# A minibinder against a nuclear transport factor 2 family protein

The target is a nuclear transport factor 2 family protein from a candidate division KSB1 bacterium.

Target sequence: MRRIILFAIIAFMPPSAGPAQMRGQAPSESSPQEQEVHDAFSRFADAYVKADTAVLTSLLADDYVHTNADGGVLDKTRWLAFAQTRHEDLQSGKARIDTYRNDDLRIRVYGNTAVVTGRNTTIGVRDGKAWKMNLRFTNVWVKREGRWQRVAFHDSNAAPQ

Starting binder: MSEEAKKGLELLKEKYPEYGGNPSLYFPIYVGIMKNKISDFTEEEKELVIKFYDENPHILMQN

Predicted starting complex, target first:
Amino acid sequence: MRRIILFAIIAFMPPSAGPAQMRGQAPSESSPQEQEVHDAFSRFADAYVKADTAVLTSLLADDYVHTNADGGVLDKTRWLAFAQTRHEDLQSGKARIDTYRNDDLRIRVYGNTAVVTGRNTTIGVRDGKAWKMNLRFTNVWVKREGRWQRVAFHDSNAAPQ
Amino acid sequence: MSEEAKKGLELLKEKYPEYGGNPSLYFPIYVGIMKNKISDFTEEEKELVIKFYDENPHILMQN
Repeated sequence: MRRIILFAIIAFMPPSAGPAQMRGQAPSESSPQEQEVHDAFSRFADAYVKADTAVLTSLLADDYVHTNADGGVLDKTRWLAFAQTRHEDLQSGKARIDTYRNDDLRIRVYGNTAVVTGRNTTIGVRDGKAWKMNLRFTNVWVKREGRWQRVAFHDSNAAPQ
Repeated sequence: MSEEAKKGLELLKEKYPEYGGNPSLYFPIYVGIMKNKISDFTEEEKELVIKFYDENPHILMQN
């Protein structure tokens, strides 16, 4: 029977191979379903930063609703049109993203539905103008036919950390 | 926000009421202005819209 001891550096050393952190895993108590959702979320985040609209399209449900921090509401089609604009701006060099970081990530699975909450920090430049944003978000995923897809997203402005 | 930026936002609402009123929803119009692909703004009106986003750059990432 084995336990992984966080930071057992301490320990006394040698046994803390893992002691350290449990790398590559979701927080303790994660289930296989939590790991599936974490993987889908991570794929979405990577595709968002790269403006990979094909991957974003596959990860969004057809009934997706996106609500921006200012209350603006977008369906899947309209949200993907914005993502296509980001793709063009990144390809032309009009924009770049310098930081995209999610913190305080929490995943809760309820059968075939999951809720993901967290904080995002994004920093970039567009048309020579620097910008930054700190947001708290909630997004909802549903598993249909073996695939996790995002069905809803909502964020709000957060205080800087 | 400057009075110029406020006018820029109001112009967007006036010319594109179907977009919903929230500033983040006008991003494609801003990009069309910057790419010189929108002709229903005078040059003065374009400067006002640009001023709005210059003062509110975070809106470009709300989507």

Every structure and binding outcome described here comes from computational prediction, not measurement.

## The C-terminal tail and helix 2

Round 1 tries L60F in the binder's tail, where Leu60 rests against the target's Arg126. Following this mutation, predicted binding is reduced. The phenylalanine reaches no new partner, and although some hydrogen bonds appear elsewhere, binder Ser24 and Leu25 lose their packing with target Asn68 and Leu74. With the tail as it stands, the ring may be accommodated at the expense of helix 2.

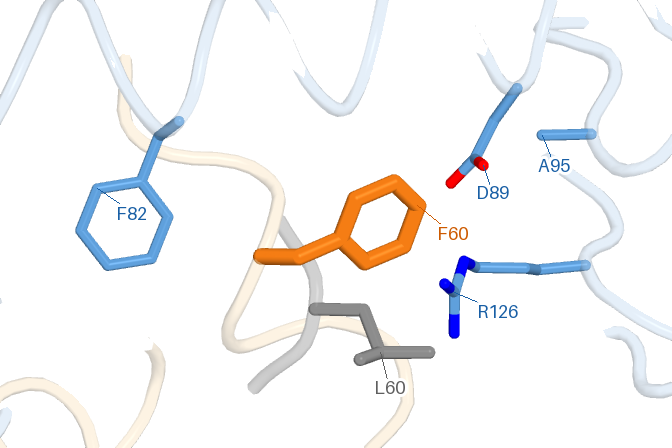
L60F near target Phe82 and Arg126, with the old side chain in gray, the new one in orange and target residues in blue. These views use one predicted model apiece and draw its polar contacts as dashes; the text follows the consensus of the predictions, so the two can differ.

Round 2 combines Y30R, K35R and M61W. On the binder, Tyr30 only grazes target Arg126 and Asp127, Lys35 forms a salt bridge with target Glu88, and Met61 lies against target Arg86 and Trp131. This variant is predicted to bind far less tightly than the incumbent, still the starting design. It cannot be placed reliably on the target, so there are no contacts to tell us which mutation does the damage.

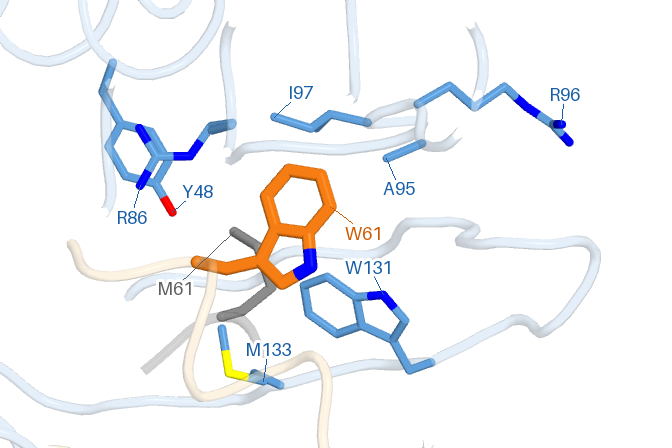
M61W among target Tyr48, Arg86, Ile97 and Trp131.

Round 3 lengthens the binder's terminal side chain by a methylene with N63Q. Asn63 hydrogen bonds to target Asn68, touches Phe82, and uses its backbone to bond with Tyr48 and Arg86. The computed call on N63Q is better, and it becomes the incumbent.

The pose shifts, and Gln63 settles among target Tyr48, Met133, Leu135 and Phe153. It hydrogen bonds to the target's Tyr100, Asn120 and Thr122, while its backbone engages Arg150. The extra reach probably lets the amide find polar partners while the carbon chain lies against hydrophobic ones.

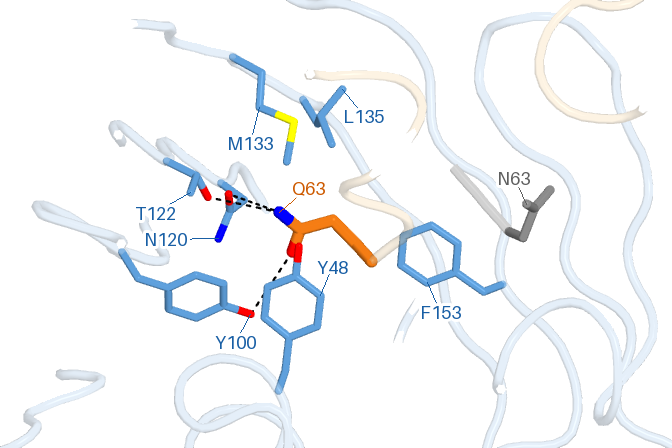
N63Q with target Tyr48, Tyr100, Asn120 and Thr122, the old binder superposed on the new pose.

Round 4 makes K35E, H58Y and L60V. Binder Lys35 is the starting design's partner for target Glu88, His58 now just brushes target Met133, and Leu60 leans on target Arg126. With these mutations, predicted binding weakens sharply, and no dependable binding mode emerges. Putting an acid near the target's Glu88 is a plausible liability, but its effect cannot be separated from the others.

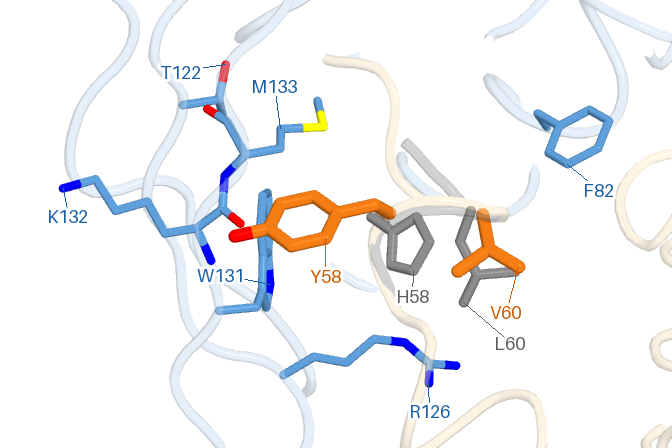
L60V and H58Y near target Arg126, Trp131 and Met133, the variant superposed on the earlier pose.

Round 5 returns to L60F, now alongside Gln63, with the binder's Leu60 still against target Arg126. With the ring introduced, modelled affinity falls. Phe60 keeps that contact, adds target Thr85 and makes a backbone hydrogen bond to target Arg86, while binder Gln63 loses touch with target Met133. The contacts alone do not explain the decline.

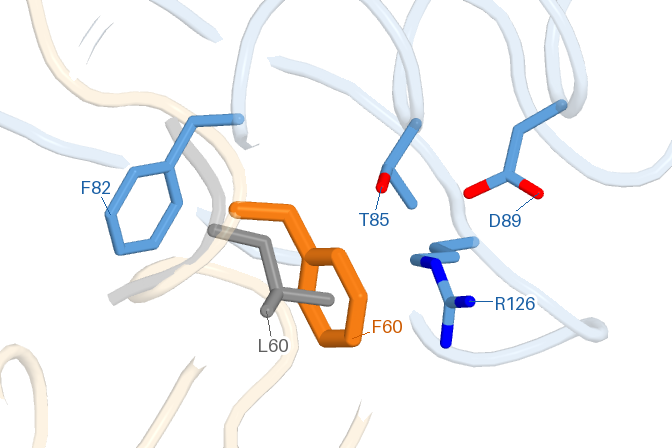
L60F beside target Phe82, Thr85, Asp89 and Arg126.

## The approach to helix 2, and the tail around target Tyr48

Round 6 tests N22L, just ahead of helix 2. Binder Asn22 lies along target Asp70, Gly71 and Gly72 and hydrogen bonds to the Asp70 backbone. Following N22L, computed binding is reduced. Leucine keeps only the Gly71 contact. This glycine-rich stretch offers mostly backbone, and the likely cost is giving up an amide that can bond to it.

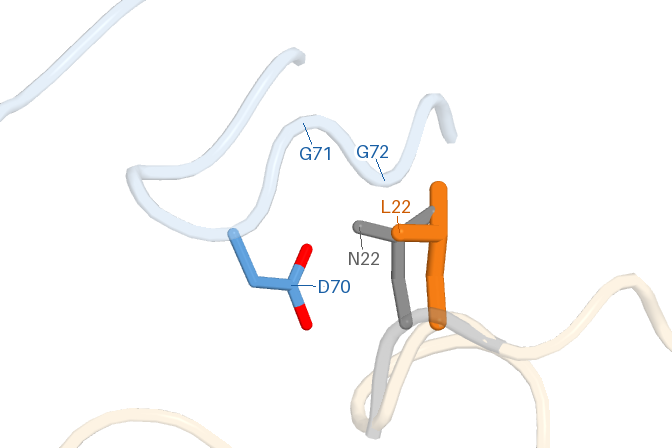
N22L against target Asp70, Gly71 and Gly72.

Round 7 brings together L9Y, M61Y and Q62P. Binder Leu9, in helix 1, has no persistent target contact. Met61 touches target Arg86, Ile97, Trp131 and Met133 and bonds through its backbone to target Tyr48. Gln62 hydrogen bonds to target His66 and Asn68 and rests on Leu74 and Phe82. The variant is predicted to bind more tightly than the incumbent, and all three mutations carry forward.

Tyr9 still makes no lasting contact, while Tyr61 retains the target's Arg86, Trp131 and Tyr48. Pro62 nestles against target His66, Leu74, Trp79 and Phe82, and its backbone also bonds to Tyr48. Proline may suit this largely aromatic surface while stiffening the tail, though this round cannot assign it the credit.

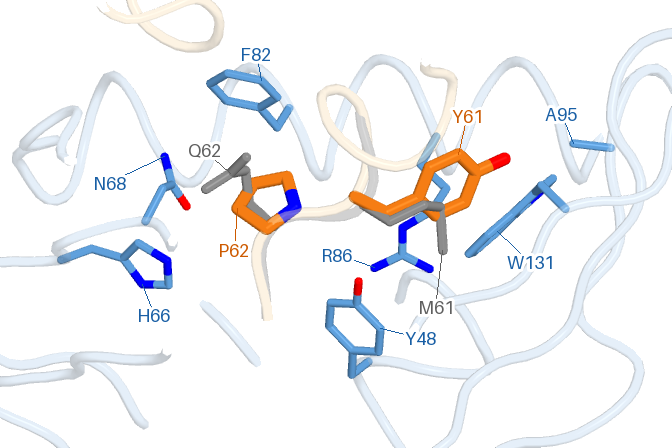
Q62P and M61Y with target Tyr48, His66, Phe82, Arg86 and Trp131.

Round 8 tries P28Y, Y61W and Q63I. Binder Pro28 has no steady partner, Tyr61 sits against target Arg86 and Trp131, and Gln63 hydrogen bonds to target Tyr100 and Thr122. With this set, predicted binding weakens greatly.

Tyr28 reaches target Arg78 and Ala81, and Trp61 adds target Ala95 and Ile97. Ile63 stays in the glutamine's pocket but cannot make its side-chain hydrogen bonds, and binder Asn22 loses its bond to target Asp70. The added packing seems not to repay the polar losses, although any of the three mutations could be responsible.

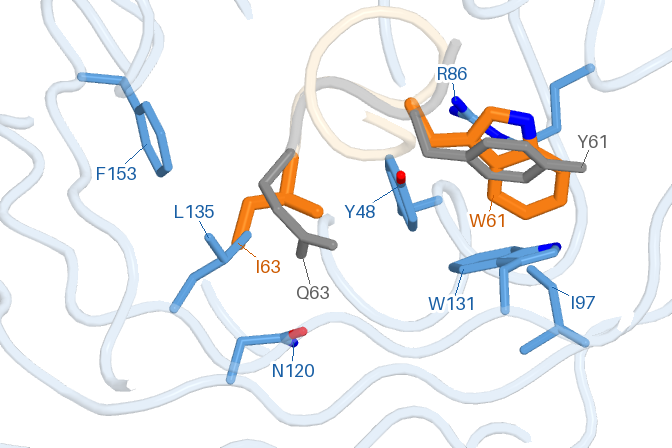
Q63I and Y61W among target Tyr48, Arg86, Trp131, Leu135 and Phe153.

## Helix 2 against the target's helix

Round 9 makes F27N. The binder's Phe27 spans Ala81, Phe82 and Thr85 on a target helix. With asparagine introduced, computed affinity falls steeply. Asn27 touches only Phe82, and binder Ser24 and Leu60 lose contacts with target Asn68 and Arg126. A small polar group presumably covers this mostly nonpolar patch poorly.

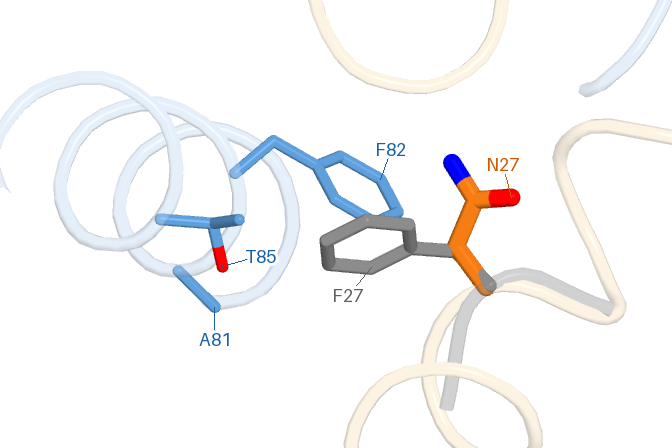
F27N facing target Ala81, Phe82 and Thr85.

Round 10 replaces the same ring, on the same patch, with an aliphatic side chain through F27I. Following this mutation, predicted binding is again much reduced. Ile27 also reaches only target Phe82. Taken together, the two substitutions suggest that hydrophobicity is not enough, and that the site needs the breadth of the ring.

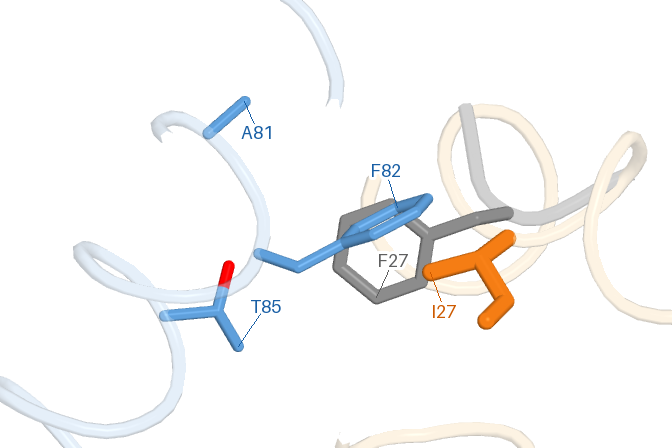
F27I facing target Ala81, Phe82 and Thr85.

## The tail pocket and the target's Asp70 turn

Round 11 tests P62K, where the binder's proline sits against target His66, Leu74, Trp79 and Phe82. The lysine variant is expected to bind far less tightly than the incumbent. Lys62 keeps the backbone bond to target Tyr48 but loses His66, and binder Asn22 and Leu25 come away from target Gly72. A flexible, charged chain is probably a poor substitute for a compact ring in these hydrophobic surroundings.

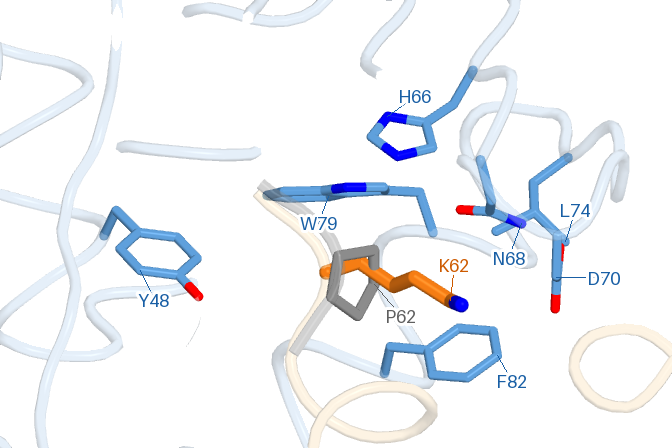
P62K with target Tyr48, His66, Leu74, Trp79 and Phe82.

Round 12 makes N22D, converting the binder amide that bonds to the backbone of target Asp70 into a carboxylate. The predicted call is much worse. Asp22 merely skims target Gly72 and Val73, and binder Ser24 loses its hydrogen bonds to Asp70. Aspartate cannot donate the original bond and probably repels the target's acid, which would explain a larger penalty than leucine incurs.

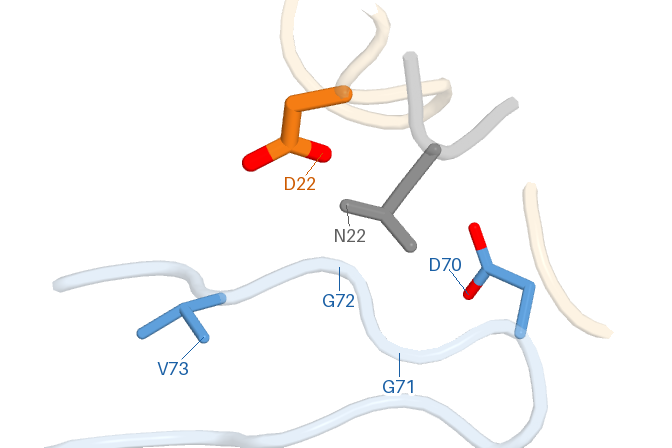
N22D near target Asp70, Gly71, Gly72 and Val73.

Round 13 combines V31Y, P62M and Q63M. Binder Val31 hardly reaches target Thr85, Pro62 occupies the surface around target Trp79, and Gln63 bonds to target Tyr100 and Thr122. With these mutations, modelled binding weakens markedly.

Tyr31 remains marginal, Met62 keeps the proline's packing partners, and Met63 lies against target Asn120, Leu135, Phe137 and Phe153. Gone are the glutamine's side-chain bonds and the proline's backbone bond to target Tyr48. Those losses and a floppier tail are likely causes, though neither is isolated.

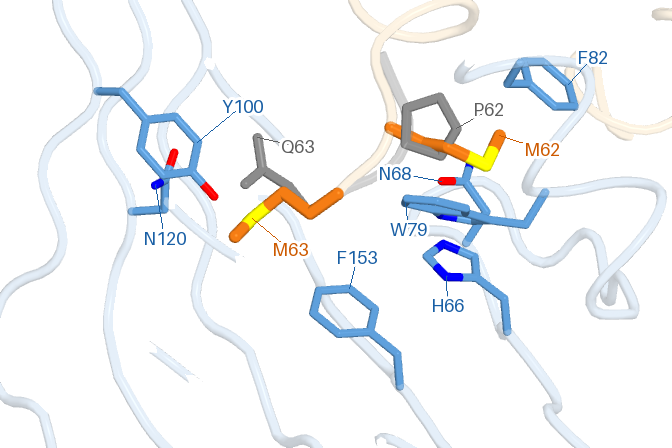
Q63M and P62M among target His66, Trp79, Phe82, Tyr100 and Phe153.

## Around target Arg126 and Asp70

Round 14 revisits L60F, with binder Leu60 still on target Arg126 but now followed by Tyr61 and Pro62. With phenylalanine introduced here, predicted affinity rises, and the variant becomes the incumbent.

Phe60 contacts target Thr85 and Arg126. Binder Pro57 gains target Lys129, Tyr61 gains target Ile97, and Gln63 trades its bond to target Thr122 for one to Tyr48, while helix 2 gives up some contacts. Since the ring also reaches Thr85 in round 5, that contact cannot be the whole explanation. The backgrounds differ only by the round 7 mutations, so the remodelled tail probably holds the ring more favorably.

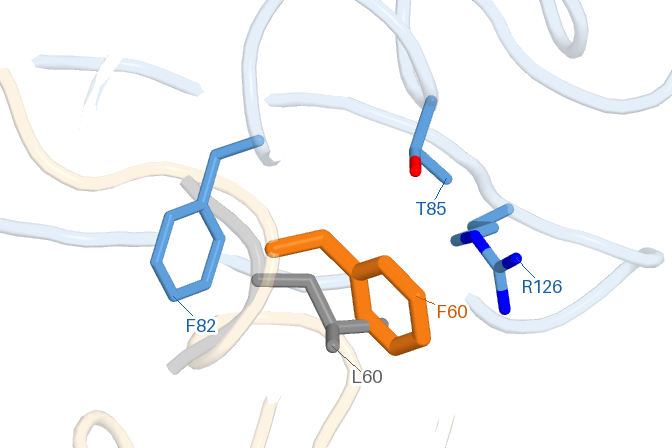
L60F with target Phe82, Thr85 and Arg126.

Round 15 makes N22L, Y53F and H58E. Binder Asn22 still bonds to the target's Asp70 turn, Tyr53 in helix 3 has no consistent contact, and His58 touches target Met133. Following these mutations, computed binding is enhanced, and all three are kept.

Leu22 touches only target Gly72, Phe53 stays unengaged, and Glu58 keeps Met133. Meanwhile, target Arg126 gains a hydrogen bond from binder Tyr30 and a salt bridge from binder Asp54. Given its result alone in round 6, N22L may be a passenger or may behave differently in this background.

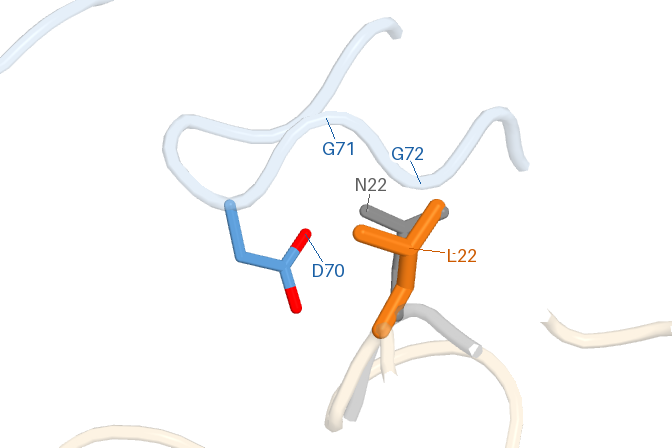
N22L alongside target Asp70, Gly71 and Gly72.

Round 16 reverses a charge in helix 3 with D54K. Binder Asp54 pairs with target Arg126 but also lies near the like-charged Asp127. The variant is predicted to bind about as tightly as the incumbent, which stays. Lys54 rests against target Asp127, and the salt bridge disappears along with binder Tyr30's bond to Arg126. Lost attraction and relieved repulsion may roughly cancel.

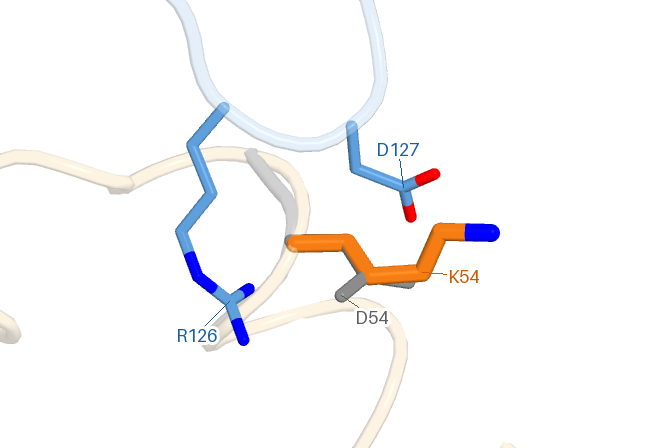
D54K beside target Arg126 and Asp127.

Round 17 tries P23R, F60E and P62L. Binder Pro23 rests on target Asp70, Phe60 on target Thr85 and Arg126, and Pro62 on the surface around target Trp79. The computed call is far worse.

Arg23 scarcely reaches Asp70. Glu60 forms a salt bridge with target Arg126 but approaches the acidic Asp89, and Leu62 retains the proline's contacts. Removing both prolines may loosen the backbone, and the new acid brings repulsion as well as attraction, but the individual costs are unresolved.

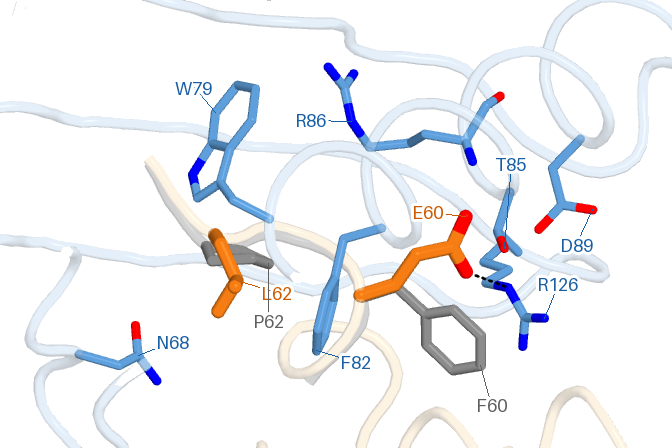
P62L and F60E with target Trp79, Phe82, Arg86, Asp89 and Arg126.

## The whole interface

The best design is the round 15 variant, carrying L9Y, N22L, Y53F, H58E, L60F, M61Y, Q62P and N63Q. It is predicted to bind far better than the starting binder, with a confidently modelled interface.

Final sequence: MSEEAKKGYELLKEKYPEYGGLPSLYFPIYVGIMKNKISDFTEEEKELVIKFFDENPEIFYPQ

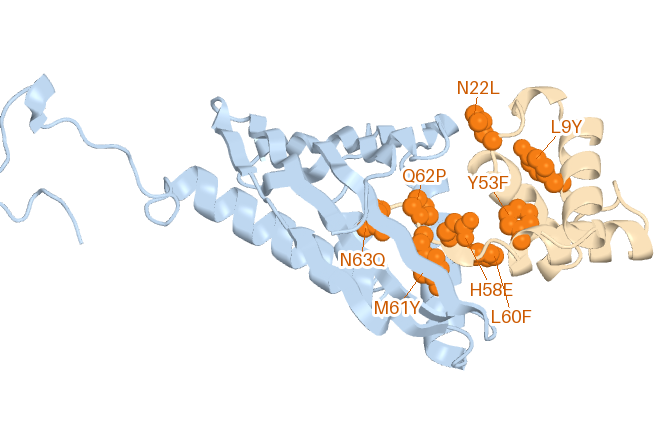
The final complex, with the target in pale blue, the binder in pale orange and side chains that differ from the start as orange spheres.

The predictions favor a binder whose tail combines close packing with specific hydrogen bonds. At binder position 63 they prefer glutamine, long enough to lie along target Leu135 and Phe153 and polar enough to bond to Tyr100. At 62 they prefer proline, against target Leu74, Trp79 and Phe82. Binder Tyr61 fits against target Arg86 and Trp131, though its contribution is never isolated, and Phe60 helps only in the background containing Tyr9, Tyr61 and Pro62.

On helix 2, they favor phenylalanine at 27 over target Phe82 and Thr85, with binder Ser24 bonded to target Asp70. Binder position 54, facing mixed charges, accepts aspartate or lysine, and position 22 can be asparagine or, in the final background, leucine.

They argue against an acid at binder position 22, a smaller side chain at 27 and lysine at 62. Less directly, since the evidence comes from combined mutations, they also disfavor flexible hydrophobic replacements for Pro62 and nonpolar replacements for Gln63.